# Side-chain replacements in a minibinder against an AbiEii/AbiGii family nucleotidyl transferase

The target is a nucleotidyl transferase of the AbiEii/AbiGii toxin family from a Gammaproteobacteria bacterium.

Target sequence: MFYLELFKQLERHNVRYLLVGGLAMNLHGVPRMTMDIDIILLLDDKNLDSFIETAKAMKLTPAIPVALEDILDAGKRKQWIDEKNLIAFPLRSEDGGAPALDVVLSHNLDMDTALKNASKKKLGDTTVLVASIDDMIKLKQLAGRKQDLSDIEQLQRIKP

Starting binder, 85 residues: GEMLTKKEREEFVKKIEDMIKEVKEAKAQFKKEGKLSPHRKLNLDNAIESLRILKSYVAKGKLTRDPAEFEYLMIRVLFEEEAAK

The predicted pose of the binder on its target:
């Protein structure tokens, strides 16, 4: 199963990440249908190397015409955001049958603090690291779209 | 991803319906015991709604196997966590 294997490999390689987006909404208990996976990575070289090894183990390649290793280059990441309006680095499986995996590049979180506040969800033998409810709200406030405002209200209702 | 056959969709729909019944029975039992706090009620009601959405997508053939099974697992885990509190 692709989803469990992805999170298992992220854990195995000790990748520091946060699950965000619709799947994170689901893991906080907000009802919705979602198929895509959105993550934020700590952008240090060691962590990005661990992510690259995870992507190779999962046979994931960029869905845009760049090398997987280009994610290590801060200048290329900045160029993608500034010049191509690429807010996420998209990955796909070689066979095209897996869900989209997006690495969110443009966000407003302090990742050291956000990782400390992560919600840990155990799915079988695998732990999934989910952005906290407060950090999800912060991300959606940045985006400010109509759906994001509705999502903020739902997140506020489920806060303890 | 791998599409579900018509028979597999029907079996999965039955599995989802059984879980909806399970969550509703747990909710009713908590209410009877005076243990259905507003927060627990919200989480159990959300689990039922998530299952109804999943059931609709599976019945209509709108999901491949992997996302459908993963959604079911997530809802199950959240329900079991809430029930264990």
């Amino acid at each position: 199963m692709f989803y469990l294997e992805l999170f298992k490999q992220l854990e195995r390689h000790n990748v520091r990440y946060l699950l965000v987006g619709g799947l994170a909404m689901n893991l906080h208990g907000v009802p919705r249908m979602t198929m895509d996976i959105d993550i934020i990575l700590l952008l240090d070289d060691k962590n990005l190397d661990s992510f690259i090894e995870t992507a190779k183990a999962m046979k994931l390649t960029p869905a845009i015409p760049v090398a997987l290793e280009d994610i290590l280059d801060a200048g290329k990441r900045k160029q993608w955001i500034d010049e191509k309006n690429l807010i996420a680095f998209p990955l796909r499986s070689e066979d095209g049958g897996a869900p989209a995996l997006d690495v969110v590049l443009s966000h407003n979180l302090d990742m050291d603090t956000a990782l400390k506040n992560a919600s840990k969800k155990k799915l079988g033998d695998t732990t999934v690291l989910v952005a906290s409810i407060d950090d999800m709200i912060k991300l959606k406030q940045l985006a400010g779209r109509k759906q994001d405002l509705s999502d903020i209200e739902q997140l506020q209702r489920i806060k303890p | 991803g791998e599409m579900l056959t018509k028979k597999e969709r029907e079996e999965f729909v039955k599995k989802i319906e059984d879980m909806i019944k399970e969550v509703k029975e747990a909710k009713a039992q908590f209410k009877k015991e005076g243990k259905l706090s507003p927060h627990r009620k919200l989480n159990l009601d959300n689990a039922i709604e998530s299952l109804r959405i999943l059931k609709s997508y599976v019945a209509k053939g709108k999901l491949t196997r992997d996302p459908a099974e993963f959604e079911y697992l997530m809802i199950r885990v959240l329900f079991e966590e809430e029930a264990a509190k």

The site includes a largely hydrophobic patch formed by target Met1, Tyr3, Leu4, Phe7, Leu23, Leu27 and Leu123, a loop from Gly29 to Met35, and the C-terminal residues Arg157 to Pro160. Helix 3 of the binder covers the patch, while helix 2 meets the loop and the C-terminal region.

All structures and effects described here are computed, and none has been confirmed by experiment. Each trial is compared with the parent sequence, the most favorable design reached at that point.

## 1. Phe70→His

Following Phe70→His, the complex shows severely impaired predicted binding. In the parent, this helix 3 residue sits among target Met1, Tyr3, Leu4, Phe7, Leu23 and Leu123. The variant cannot be placed reliably, so its contacts are unknown. A smaller, polar ring is probably ill suited to such hydrophobic surroundings.

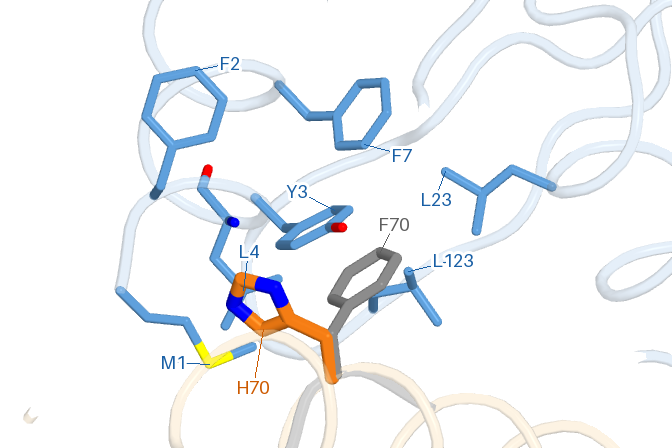
Phe70→His laid onto the parent's pose near target Tyr3, Leu4, Phe7 and Leu23, with the old side chain gray, the new one orange and target residues blue. In every panel, a dashed line is a polar contact in that particular model; the discussion ignores those that don't recur across predictions.

## 2. Asp66→Asn and Phe70→Val

The Asp66→Asn, Phe70→Val variant, modelled with the target, is seemingly a far weaker binder. Again, no dependable binding geometry emerges. Asp66, in helix 3, originally touches target Met1 and Tyr3 and hydrogen-bonds to the Phe2 backbone. Asparagine removes its charge, and valine probably underfills the space around position 70, but the two effects cannot be separated.

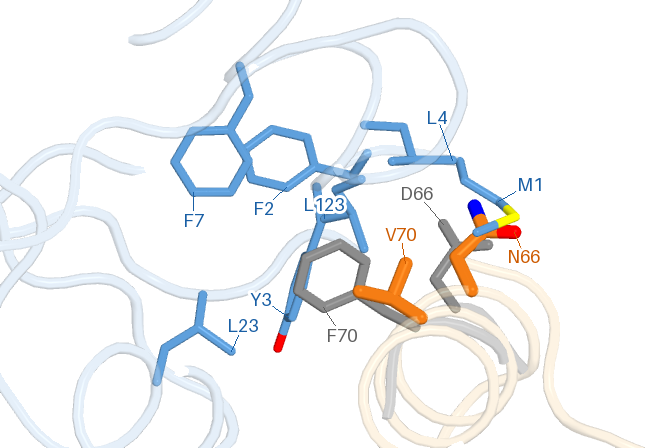
Phe70→Val and Asp66→Asn with target Met1, Phe2, Tyr3, Leu4 and Phe7.

## 3. Ile53→Asp and Glu71→Ser

The predicted grip of the Ile53→Asp, Glu71→Ser variant loosens sharply. Ile53 in helix 2 and Glu71 in helix 3 both lie against target Met33 in the parent. Asp53 only grazes target Pro31 and Met33, Ser71 has no consistent partner, and binder Leu54 also loses Met33. Short polar side chains plausibly leave this methionine poorly covered.

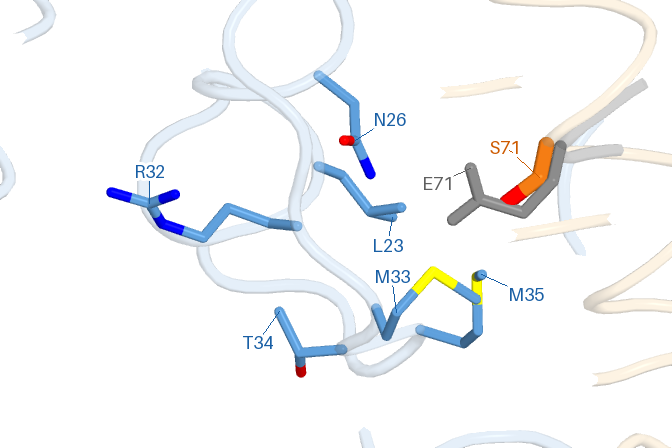
Glu71→Ser with target Asn26, Met33 and Thr34.

## 4. Leu54→Tyr and Asp66→Lys

The Leu54→Tyr, Asp66→Lys variant behaves in the model as a badly compromised binder. Tyr54, in helix 2, keeps leucine's contact with target Met33 and adds hydrogen bonds to Asn26 and the backbones of Arg32 and Thr34. Lys66 retains target Met1 but loses Tyr3 and the Phe2 backbone bond, while binder Glu71 leaves Met33. Charge reversal near the target's N-terminus may be costly, though crowding by tyrosine could also contribute.

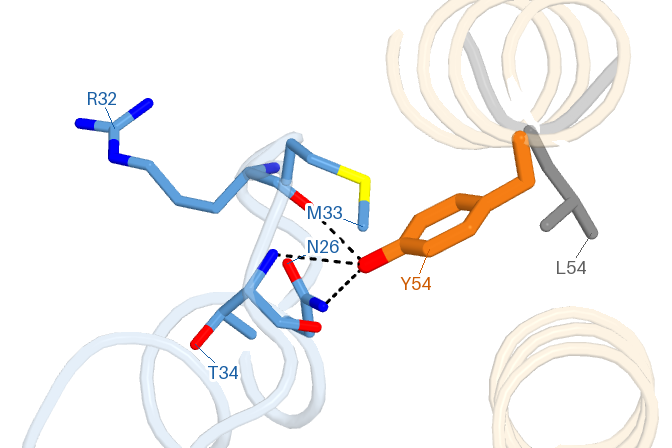
Leu54→Tyr with target Asn26, Arg32, Met33 and Thr34.

## 5. Asn46→Leu

Predicted binding improves after Asn46→Leu. This helix 2 position gives up a hydrogen bond to the target Gly29 backbone and keeps its contact with Pro31. Leucine probably offers the nonpolar proline ring a better surface and costs less to remove from water. The replacement is carried into the parent sequence.

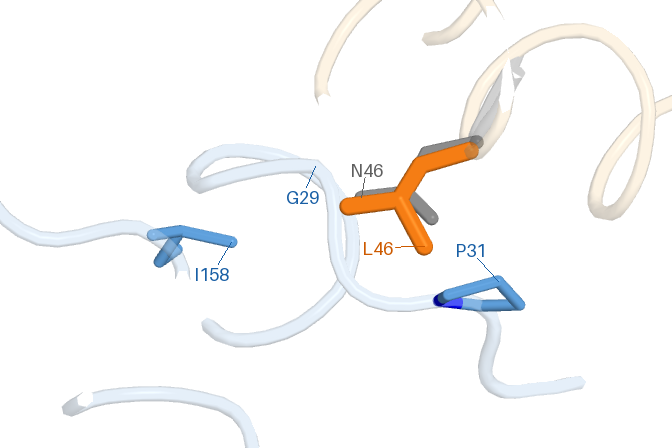
Asn46→Leu with target Gly29, Pro31 and Ile158.

## 6. Pro67→Gln and Glu71→His

For the Pro67→Gln, Glu71→His variant, the computed result is a large gain in binding over the parent sequence. Gln67, in helix 3, touches target Tyr3 and Met35 as proline does. Glu71, which in the current parent hydrogen-bonds to target Asn26, gives way to a histidine that keeps Met33, reaches Thr34 and bonds to its backbone.

Elsewhere, binder His39 gains target Pro160, binder Ile53 gains Pro31, and the backbone bond from binder Gly1 moves from target Gly97 to Gly96. A compact polar ring may suit the loop, and removing proline may relax the helix, but neither replacement can be credited alone. Both are carried forward.

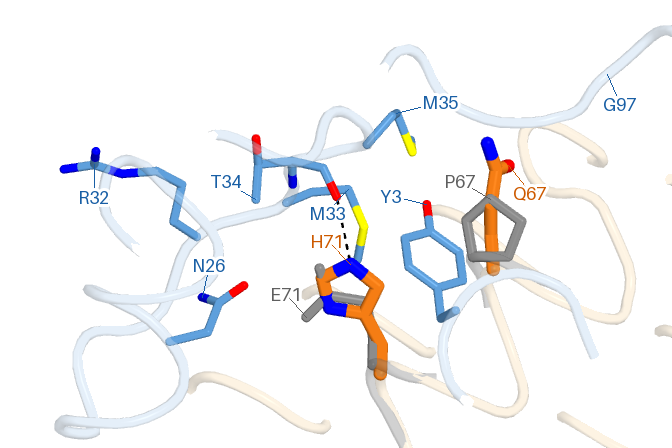
Glu71→His and Pro67→Gln with target Tyr3, Asn26, Met33, Thr34 and Met35.

## 7. Tyr57→Ile

Following Tyr57→Ile, the modelled complex shows impaired binding. Both side chains reach target Met33 from helix 2, so the contacts alone do not explain the loss. Methionine often associates favorably with aromatic rings, an interaction that isoleucine cannot supply.

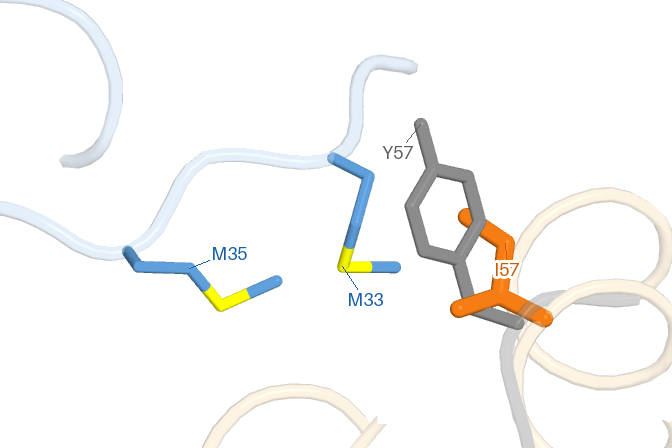
Tyr57→Ile with target Met33 and Met35.

## 8. Leu46→Val and Ser50→Asn

Modelled in complex with the target, the Leu46→Val, Ser50→Asn variant appears to be a weaker binder. Both helix 2 positions still meet target Pro31, leaving the cause unresolved. Valine is shorter and less favorable in a helix than leucine, while asparagine brings a bulkier polar group to the proline.

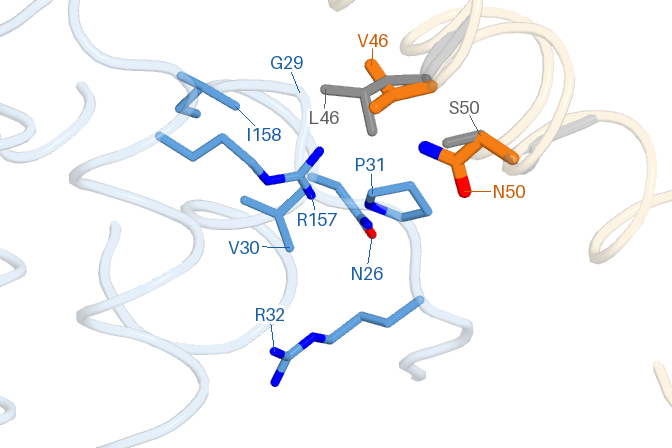
Ser50→Asn and Leu46→Val with target Gly29, Val30, Pro31 and Arg32.

## 9. His39→Trp and Ile53→Trp

The computed grip of the His39→Trp, Ile53→Trp variant loosens greatly. His39, in helix 2, touches target Pro160 and hydrogen-bonds to the Ile158 backbone; tryptophan spreads over Ile158, Lys159 and Pro160 without that bond. Trp53 keeps target Met33 but loses Pro31, and binder Leu54 loses Met33. The added bulk may disturb how helix 2 sits.

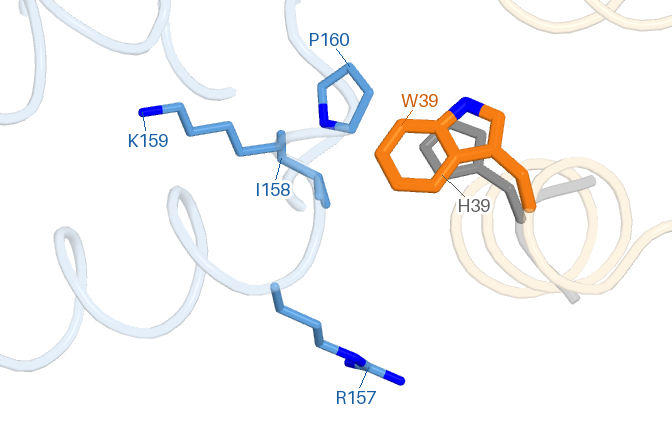
His39→Trp with target Ile158, Lys159 and Pro160.

## 10. Phe70→Tyr

Variant Phe70→Tyr is predicted to behave as a severely compromised binder. Its ring has the same target neighbors as phenylalanine, but binder His39 loses target Ile158 and Pro160, and binder Ile53 loses Pro31. The hydroxyl finds no hydrogen-bond partner on the target, and burying it among nonpolar residues may shift the whole binder.

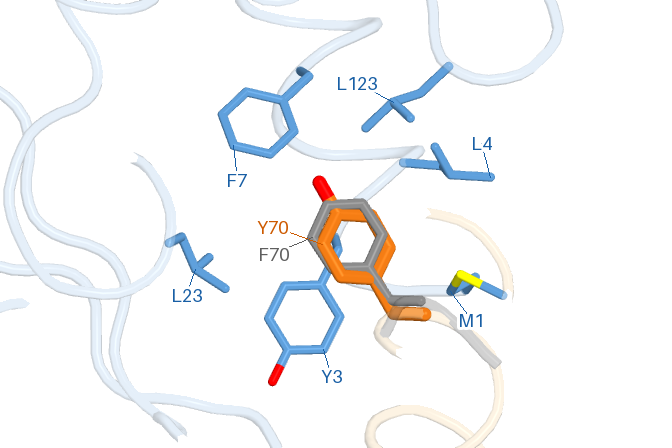
Phe70→Tyr with target Tyr3, Leu4, Phe7, Leu23 and Leu123.

## 11. Leu73→Phe and Val77→Thr

Modelled binding deteriorates after Leu73→Phe and Val77→Thr. In helix 3, position 73 still contacts target Leu4 and Leu123, and position 77 still contacts Leu123. Farther away, binder Gly1 loses its bond to target Gly96 and binder His39 loses Pro160. Either the larger ring or the new hydroxyl could be a poorer match for these leucines.

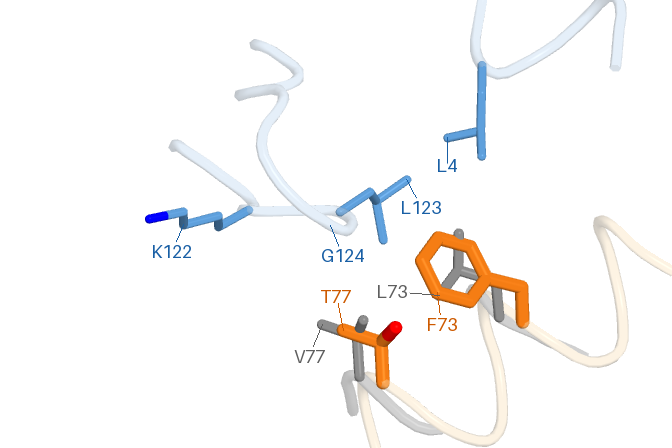
Leu73→Phe and Val77→Thr with target Leu4 and Leu123.

## 12. Glu49→Asp and Leu73→Val

For the Glu49→Asp, Leu73→Val variant, the prediction is a large loss of binding relative to the parent sequence. Position 49, in helix 2, remains against target Pro31. Val73 loses target Leu4 and scarcely reaches Leu123, and binder His39 loses Pro160. The shortened reach at 73 is a likely cause, although aspartate may also destabilize helix 2.

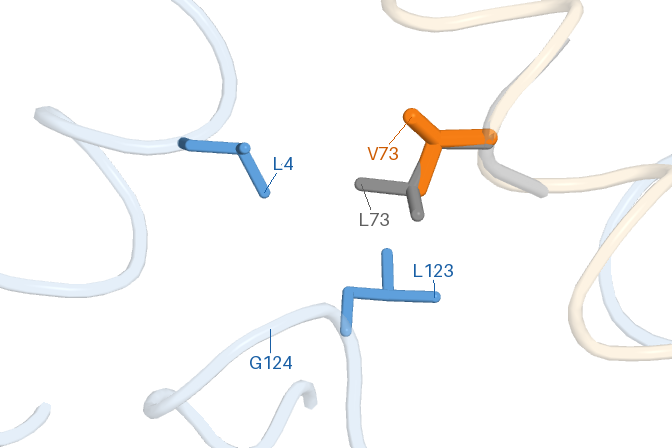
Leu73→Val with target Leu4, Leu123 and Gly124.

## 13. Phe70→Trp

Following Phe70→Trp, the complex shows essentially unchanged predicted binding. Tryptophan retains all of phenylalanine's target neighbors, and binder Met74 gains target Leu123. Binder Gln67, His71 and Gly1 lose some contact with target Tyr3, Thr34 and Gly96, respectively. The patch apparently accommodates a larger, mostly nonpolar ring, without net benefit, and Phe70 stays.

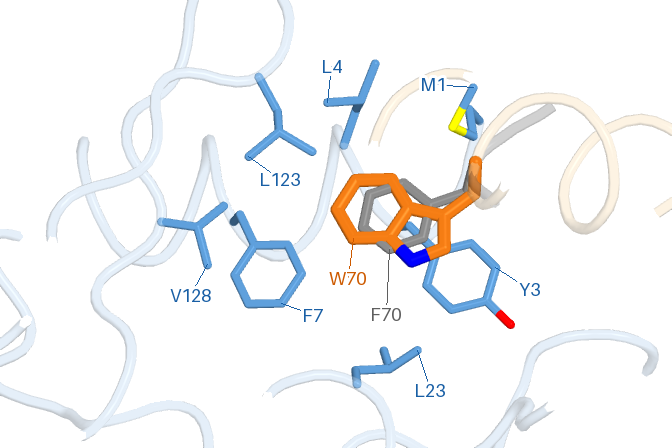
Phe70→Trp with target Tyr3, Leu4, Phe7, Leu23 and Leu123.

## 14. His71→Tyr

The His71→Tyr variant, modelled with the target, is seemingly a weaker binder. Tyrosine preserves the contacts with target Met33 and Thr34, including the backbone bond, and adds a hydrogen bond to Asn26. However, binder Ser50, Gln67 and Gly1 lose target Pro31, Met35 and Gly96, respectively. The longer side chain may nudge the loop out of alignment with the binder.

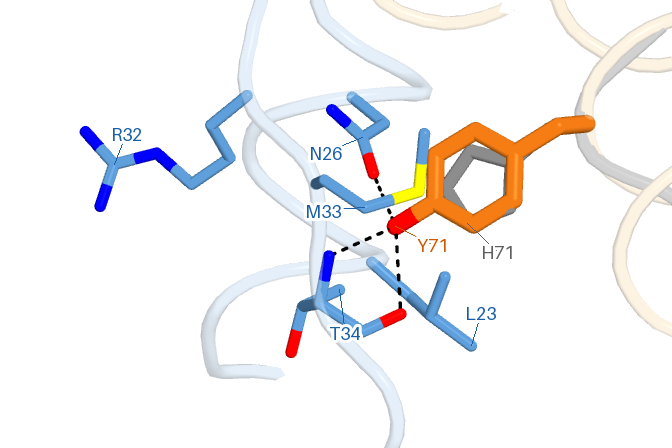
His71→Tyr with target Asn26, Met33 and Thr34.

## 15. Leu63→Trp and Phe70→Met

The grip of the Leu63→Trp, Phe70→Met variant is predicted to loosen substantially. Trp63, in the loop before helix 3, keeps leucine's contacts with target Met33 and Met35. Met70 loses target Leu4, Phe7 and Leu23 and, along with binder His71 and Met74, now touches Met35. Binder Leu46 and Ser50 lose target Pro31, and Leu54 loses Met33. This suggests a displaced binder, for which either replacement could be responsible.

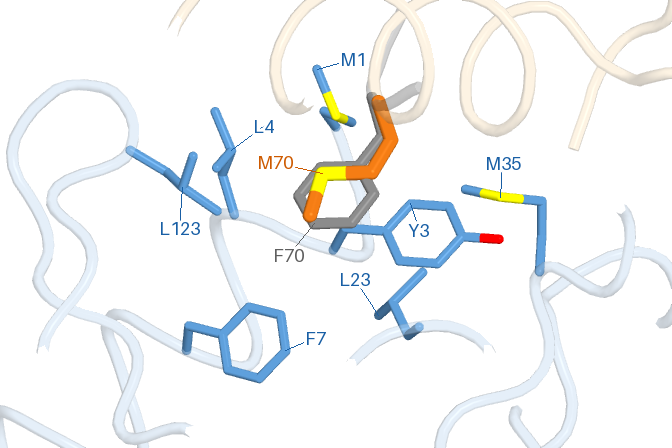
Phe70→Met with target Tyr3, Leu4, Phe7, Leu23 and Met35.

## 16. Glu49→Val

In the model, variant Glu49→Val behaves as a binder equivalent to the parent sequence. Valine touches target Pro31 as glutamate does, while binder Gly1 loses its bond to target Gly96. The negative charge at 49 therefore seems dispensable. The parent is retained.

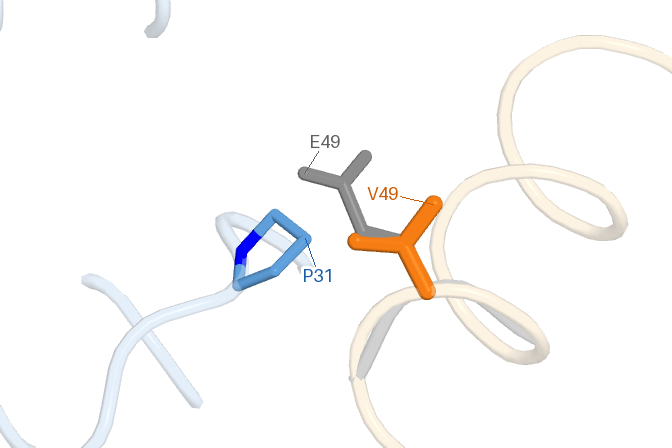
Glu49→Val with target Pro31.

## 17. His71→Phe

Predicted binding deteriorates after His71→Phe. Phenylalanine keeps target Met33 and Thr34 and gains Leu23, but cannot hydrogen-bond to the Thr34 backbone. Since tyrosine keeps that bond and also fares worse, histidine's advantage probably involves its smaller size as well as its polarity.

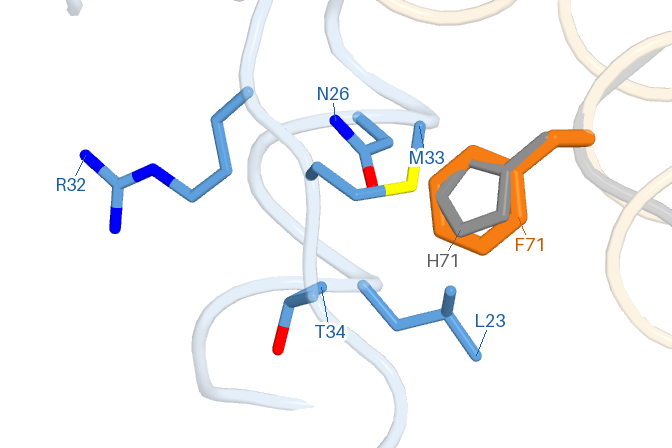
His71→Phe with target Leu23, Met33 and Thr34.

## 18. Gly1→Met

For the Gly1→Met variant, the computed binding is on a par with the parent sequence. The binder's first residue exchanges its backbone bond to target Gly96 for one involving Asp95, and gains contacts with target Phe2, Gly97 and Ala98. Contacts from a probably mobile chain end appear to add little, and the replacement is not adopted.

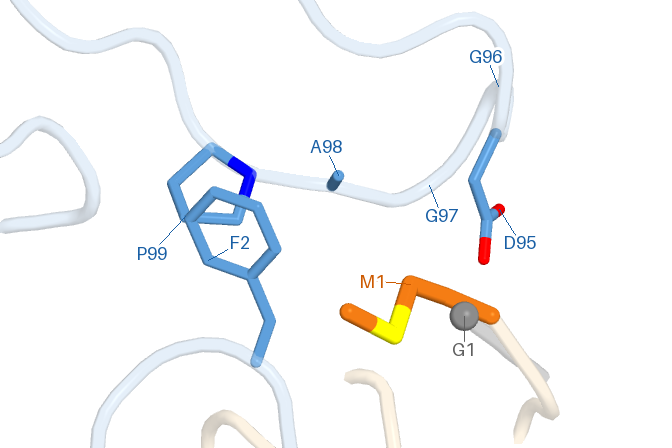
Gly1→Met with target Phe2, Asp95, Gly97 and Ala98.

## The resulting design

The best design overall comes from trial 6 and carries Asn46→Leu, Pro67→Gln and Glu71→His. It is predicted to bind far better than the starting binder, and its interface is modelled with confidence.

Final binder: GEMLTKKEREEFVKKIEDMIKEVKEAKAQFKKEGKLSPHRKLNLDLAIESLRILKSYVAKGKLTRDQAEFHYLMIRVLFEEEAAK

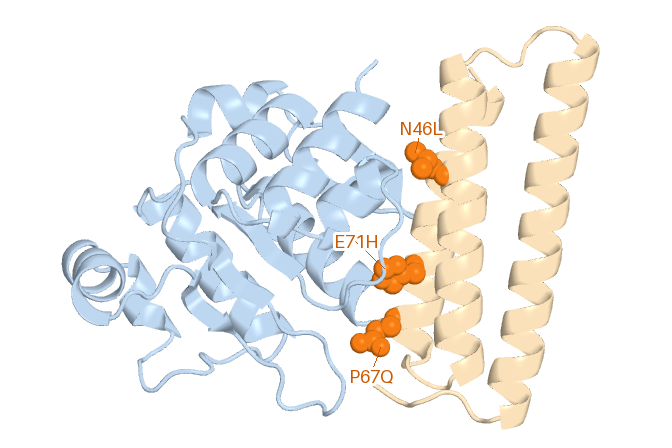
The whole final complex, with the target pale blue, the binder pale orange and the side chains that differ from the start as orange spheres.

## What the predictions favor

On the target's hydrophobic patch, the predictions favor a large, mostly nonpolar aromatic residue at binder position 70, either phenylalanine or tryptophan. Histidine and tyrosine are strongly disfavored there. Binder Leu73, Met74, Val77 and Leu78 extend the nonpolar face. Beside it, binder Asp66 bonds to the target Phe2 backbone and binder Glu81 forms a salt bridge with target Lys121. Variants altering 66, 73 or 77 all fare worse, though only paired replacements test them.

Along the target loop, the preferred binder has leucine at 46 against Pro31, an aromatic Tyr57 and nonpolar Ile53, Leu54 and Leu63 around Met33, and a compact His71 at the Thr34 backbone, accompanied by Gln67. Binder His39 and Leu42 meet the target's C-terminal region, while positions 1 and 49 tolerate some change.

The results argue against polar groups buried in the patch, shortened hydrophobic side chains, and larger rings at 71. Extra hydrogen bonds or contacts do not by themselves improve predicted binding, especially when contacts elsewhere are lost.